Client: The target is a bacterial acyl-CoA thioester hydrolase, and the binder is a nanobody, numbered sequentially along its chain.

Target sequence: MTDTSTDLPGLDDFPARSRDKLRYGDTDRQGHVNNAVFSTLLETGRVELLYPGDGTTMSDEGAAWVIVRIELDLVGEITWPGSVDIGTRVAKVGRSSVTMQQGLFQDGRAVARATTVIVQMDDKTRGSRPLSEELAERFRALQG

Starting nanobody: EVQLVESGGGLVQAGGSLRLSCVASGINIQGRRMAWYRQPPGNERDWVATIVARLLLYADSVKGRFTVSRDNAKNTLYLQMNSLEPEDTATYYCWDKLDDIWGQGTLVTVSS

Predicted starting complex, target first:
Amino acid sequence: MTDTSTDLPGLDDFPARSRDKLRYGDTDRQGHVNNAVFSTLLETGRVELLYPGDGTTMSDEGAAWVIVRIELDLVGEITWPGSVDIGTRVAKVGRSSVTMQQGLFQDGRAVARATTVIVQMDDKTRGSRPLSEELAERFRALQG
Amino acid sequence: EVQLVESGGGLVQAGGSLRLSCVASGINIQGRRMAWYRQPPGNERDWVATIVARLLLYADSVKGRFTVSRDNAKNTLYLQMNSLEPEDTATYYCWDKLDDIWGQGTLVTVSS
């Protein structure tokens, strides 16, 4: 939970952490990483939280996640070469939605922050679908 | 250098308990996604349990019998194994996802 006034979380404030290595192709000719790459890095963090590959998923049977809101603050440059650390945490668990907060860090310095709201949607009806109790508890275990 | 060192394996009778430890050096394990895997003799390595923050996940075959935990002050991951069955016989490994580091393994043998 981060209010908008003062507190900027560090990487250690995120229970889910990921890392991506930058490619030369991520940069323009002057070594600056394109803004579109910030979104790709954030997606890696969300995907690793939602699809951890350890025998369970973070979705209910017959449902899918839809992004309904993204807020992105670009707070620093990413430079090549190197890697980017990605922090992801759950800020809020709603009835059918989850609010995620993420940070991108290079060499310990924050370079971006994001808040994403995702909604669980029923595959057949295409309407929003309440989280099962088990799923909601799993997301609450990832709150920072 | 990052190292994970498992210990606590051994011979135990069915129905018994063991507690495995995985001591980490070179990283701070607090909050990290870490897991236990096991490799039964002559078989592939199977997922057992995962911990990330307060989230605990278990394979169906061990739910209710095994508990994963960590002690941040000792930088150690644990696997408490209760109600052991001969099918639990395996070499057990700990794994750190972020750096993709495995321990050397500790052998658990459950006799009938």

Where does it sit?

Consultant: On a patch spanning the target's Pro15 to Arg19, the helix and loop from Glu48 to Met58, and the helix around Ala141. All structures and outcomes here are predictions, with no affinity measurements behind them.

Client: How does glutamate in place of the binder's Leu55, in CDR2, affect the bound state?

Consultant: It is predicted to be destabilised. Leucine rests against the target's Arg138, Ala141 and Leu142. Glutamate adds a salt bridge to Arg138 but loses Leu142, suggesting that hydrophobic contact matters more here than charge pairing.

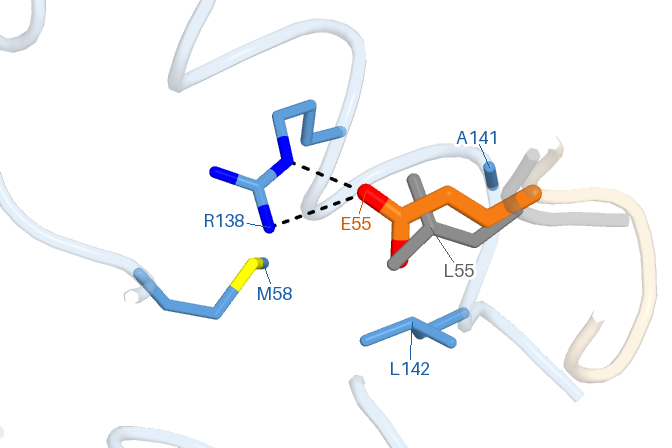
Glutamate in place of Leu55 near Arg138, Ala141 and Leu142, with the old side chain gray, the new one orange and target residues blue. Each close-up shows one of several predicted models, with close polar atoms joined by dashes; the description keeps to bonds found in a majority of the models.

Client: How would binding shift with leucine in place of Arg54, next door?

Consultant: It would probably not shift. The hydrogen bond to the target's Arg140 backbone goes, but packing and a backbone-to-backbone hydrogen bond with Ala141 remain. Arginine's charged tip seems dispensable.

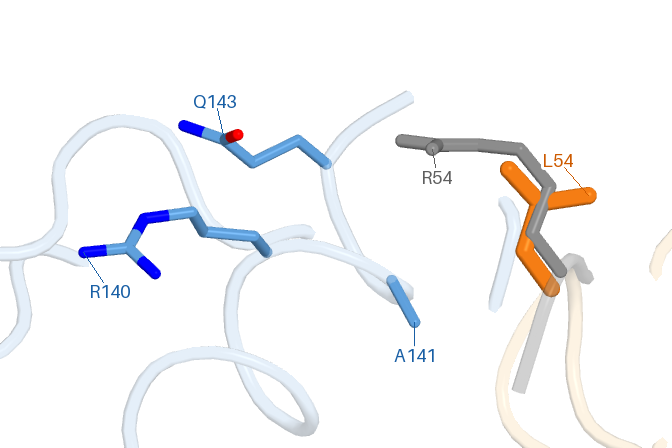
Leucine in place of Arg54, with the target's Arg140 and Ala141.

Client: Verdict on phenylalanine in place of Leu57, also in CDR2?

Consultant: Strongly detrimental, by prediction. Leucine only grazes the target's Asp54, Thr56 and Arg138. With phenylalanine the complex cannot be placed reliably, so a ring too bulky for the spot is only a guess.

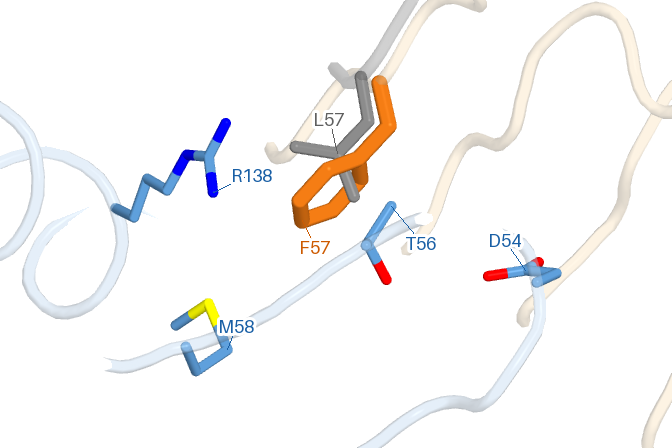
Phenylalanine in place of Leu57, with the target's Asp54, Thr56 and Arg138.

Client: What does valine in place of Arg33, in CDR1, do to the bound state?

Consultant: It is predicted to be essentially unaltered. Arginine's salt bridge to the target's Asp54 disappears, and valine makes no lasting contact. New contacts elsewhere, including the binder's Gly31 backbone with the target's Arg17, may compensate.

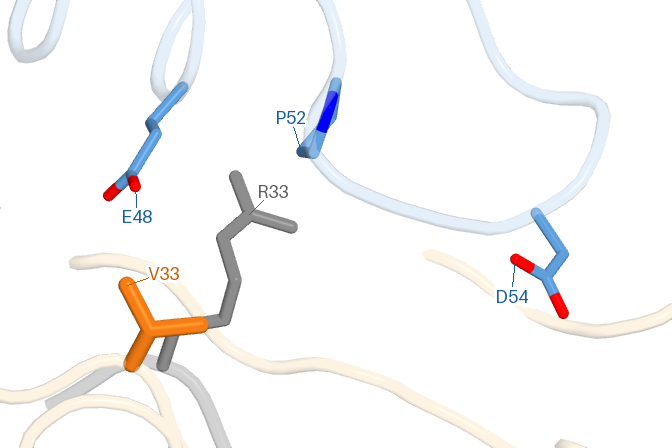
Valine in place of Arg33, with the target's Glu48, Pro52 and Asp54.

Client: Would binding change with asparagine in place of its neighbour, Arg32?

Consultant: It would probably strengthen, making this variant the best design so far. Both residues merely brush the target's Arg17, while the binder's Leu55 gains contact with the target's Met58. The contacts explain little, though removing a positive charge near Arg17 may ease repulsion.

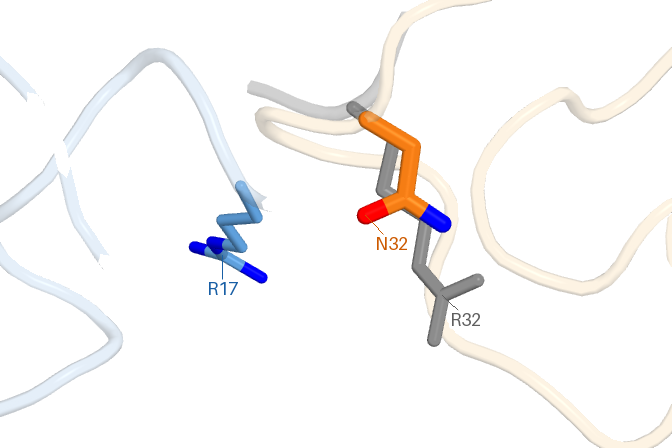
Asparagine in place of Arg32, with the target's Arg17.

Client: With Asn32 carried forward, your verdict on arginine in place of Thr50, in CDR2?

Consultant: Detrimental in the model. Threonine hydrogen-bonds to the target's Asp54. Arginine forms a salt bridge there and contacts Pro52 and its backbone, but the binder's Arg33 loses its own bridge and Leu57 leaves the target's Arg138. The longer side chain seems to disturb its neighbours.

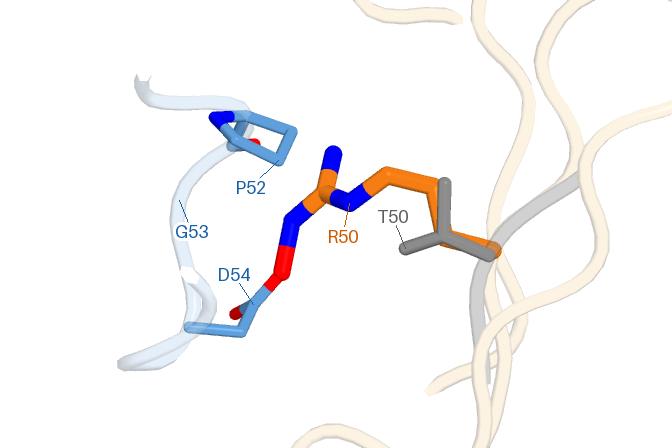
Arginine in place of Thr50, with the target's Pro52, Gly53 and Asp54.

Client: How does the bound state fare with lysine in place of Thr50?

Consultant: It is predicted to be greatly destabilised. Lysine also bridges to the target's Asp54 and costs the same neighbouring contacts, without arginine's hold on Pro52. Together, these variants suggest a small polar residue fits better than a long cationic one.

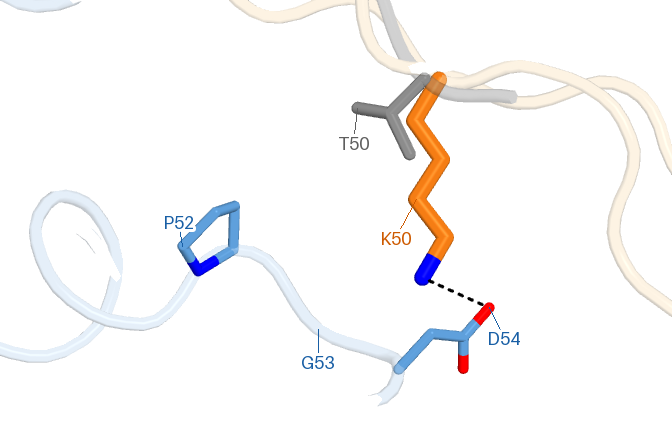
Lysine in place of Thr50, with the target's Pro52, Gly53 and Asp54.

Client: How would binding respond to threonine in place of Arg33?

Consultant: It would probably stay about level. Like valine, threonine gives up the salt bridge to the target's Asp54 and finds no stable partner. Nothing is gained elsewhere this time, so that bridge appears to contribute little overall.

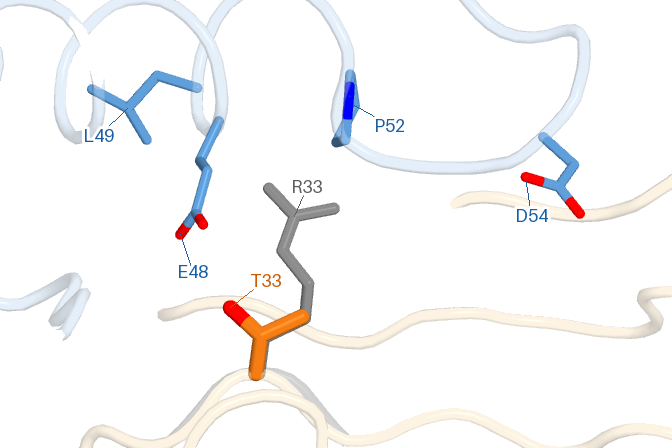
Threonine in place of Arg33, with the target's Glu48, Pro52 and Asp54.

Client: Your call on tyrosine in place of Arg54?

Consultant: Predicted to be highly detrimental. Tyrosine loses the hydrogen bond to the target's Arg140 backbone and hardly reaches Ala141. Leucine sheds that bond harmlessly, so the likelier problem is a rigid ring that cannot settle against Ala141.

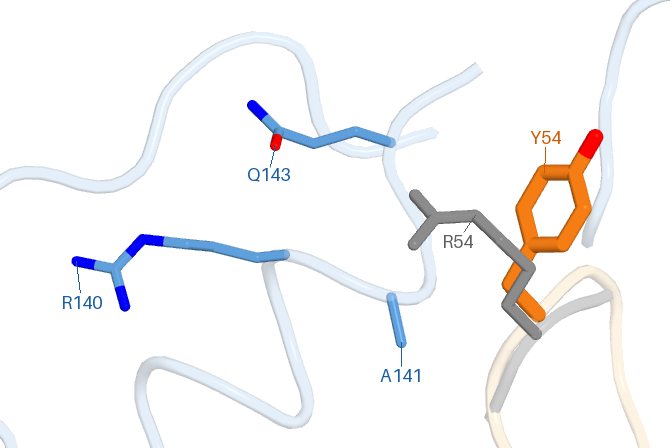
Tyrosine in place of Arg54, with the target's Arg140 and Ala141.

Client: What is the impact on the bound state of glycine in place of Asp99, in CDR3?

Consultant: The model has it destabilised. Aspartate forms a salt bridge with the target's Arg19, and glycine has no side chain to replace it. Added loop flexibility could also contribute.

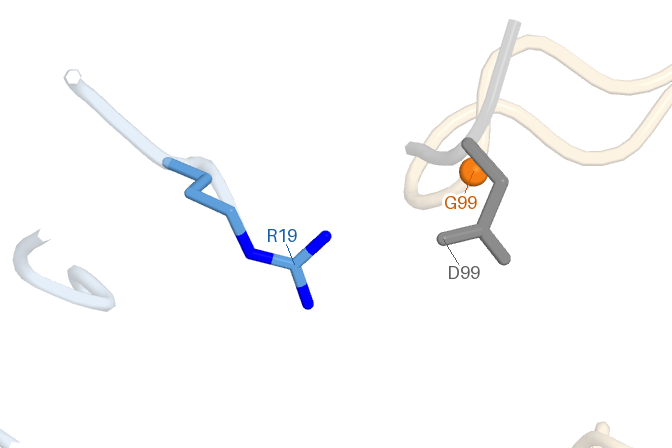
Glycine in place of Asp99, with the target's Arg19.

Client: How would binding shift if CDR1 took on histidine in place of Gly31?

Consultant: It would likely strengthen, and this becomes the best design so far. Glycine scarcely meets the target's Pro15 and Arg17. Histidine lies against Asp12 and Arg17 and hydrogen-bonds to the Asp12 backbone, apparently filling unused space with a ring that can both pack and bond.

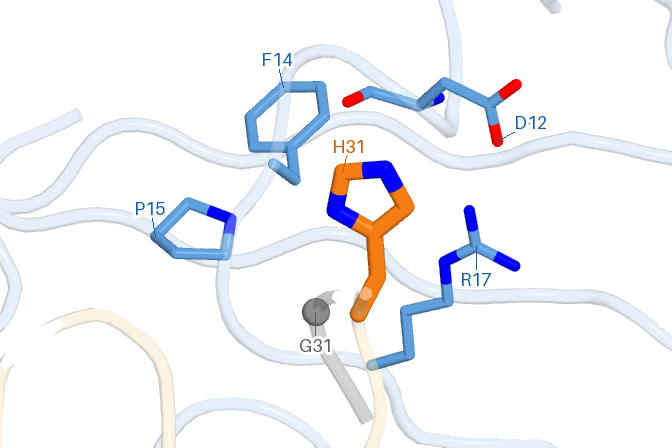
Histidine in place of Gly31, with the target's Asp12, Pro15 and Arg17.

Client: Keeping Asn32 and His31, what is the verdict on glutamate in place of Asp99?

Consultant: Neutral, as predicted, so aspartate stays. Glutamate preserves the salt bridge to the target's Arg19, which suggests the charge matters more than the exact reach.

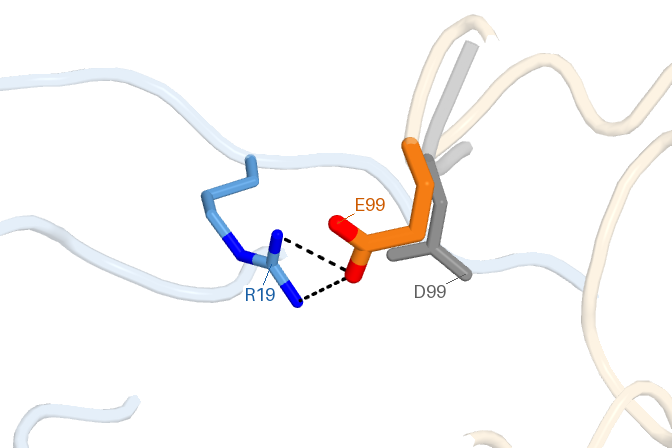
Glutamate in place of Asp99, with the target's Arg19.

Client: How would you characterise the bound state with aspartate in place of Leu98, also in CDR3?

Consultant: Severely destabilised, the model says. Leucine lies along the target's strand at Arg17, Ser18 and Arg19. Aspartate abandons that packing and puts a negative charge near the target's Glu48, probably causing repulsion. The binder's His31 and Arg54 also lose hydrogen bonds to the target's backbone.

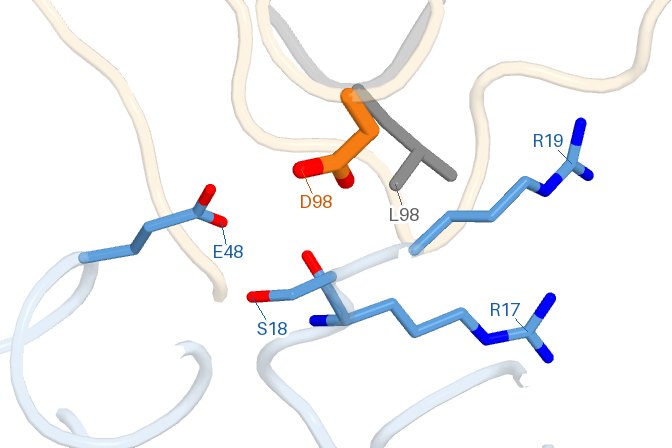
Aspartate in place of Leu98, with the target's Arg17, Ser18, Arg19 and Glu48.

Client: Which way would binding move with valine in place of Leu55?

Consultant: It would likely weaken sharply. The shorter valine keeps the target's Leu142 but misses Arg138 and Ala141, and the binder's Arg54 loses its backbone bond to Ala141. Taken with the glutamate variant, this suggests the position needs both reach and hydrophobicity.

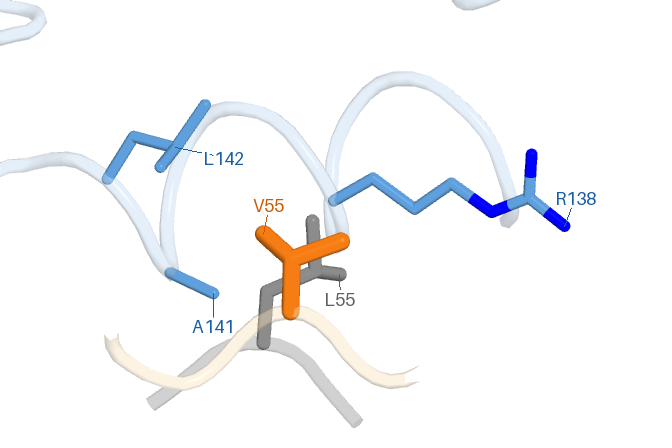
Valine in place of Leu55, with the target's Arg138, Ala141 and Leu142.

Client: Verdict on glutamine in place of Leu57?

Consultant: Predicted to be beneficial, giving a new best design so far. Leucine by now packs against the target's Arg138. Glutamine keeps that contact, adds Thr56 and hydrogen-bonds to Arg138, although the binder's Trp47 loses touch with Thr56. A flexible amide seems well suited to these polar neighbours.

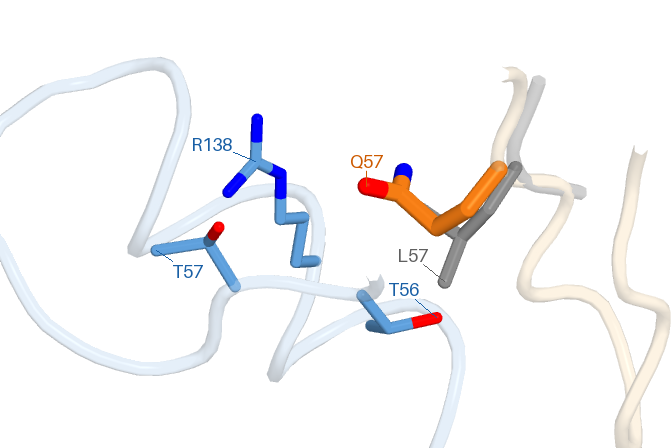
Glutamine in place of Leu57, with the target's Thr56 and Arg138.

Client: With Gln57 included, what happens to the bound state with alanine in place of Asp99?

Consultant: It is expected to be destabilised. The salt bridge to the target's Arg19 goes, as do the binder's Gln57 hydrogen bond to Arg138 and Leu98 contact with Arg17, despite some new packing elsewhere. Alanine and glycine both fall short while glutamate holds level, pointing to the missing charge.

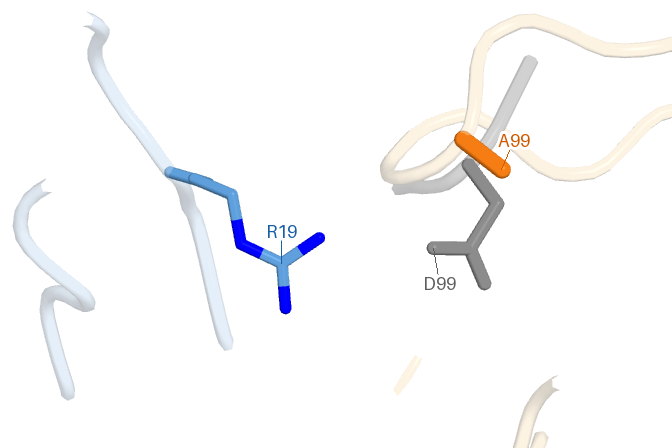
Alanine in place of Asp99, with the target's Arg19.

Client: Which design is best overall?

Consultant: The one with three swaps: histidine in place of Gly31, asparagine in place of Arg32 and glutamine in place of Leu57. It is predicted to bind far better than the start, with a confidently modelled interface.

Final nanobody: EVQLVESGGGLVQAGGSLRLSCVASGINIQHNRMAWYRQPPGNERDWVATIVARLLQYADSVKGRFTVSRDNAKNTLYLQMNSLEPEDTATYYCWDKLDDIWGQGTLVTVSS

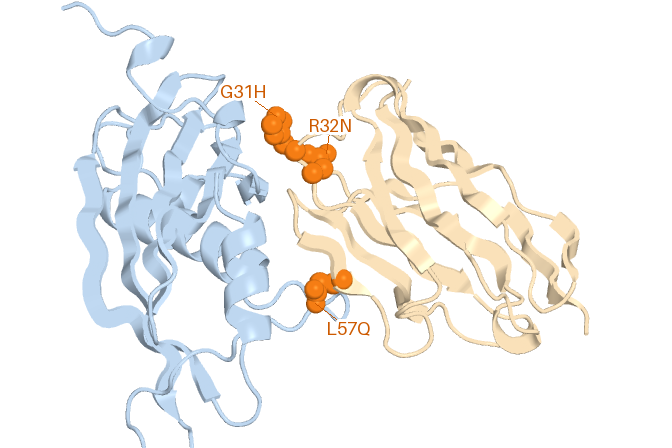
The whole final complex, with the target pale blue, the binder pale orange and the changed side chains as orange spheres.

Client: So what does this target want from a binder?

Consultant: The predictions favor two leucine anchors: binder position 55 against the target's Arg138, Ala141 and Leu142, and position 98 along Arg17 to Arg19. They favor an acid at 99 for Arg19, a small polar threonine at 50 for the target's Asp54, and arginine or leucine at 54 against Ala141. Histidine at 31 and glutamine at 57 add packing and polar contacts, asparagine is preferred to arginine at 32, and 33 tolerates smaller residues.

They argue against aromatic rings at 54 or 57, long positive side chains at 50, acids at either leucine anchor, shortening 55 and removing the charge at 99. A new salt bridge is no predicted bargain when it costs existing packing.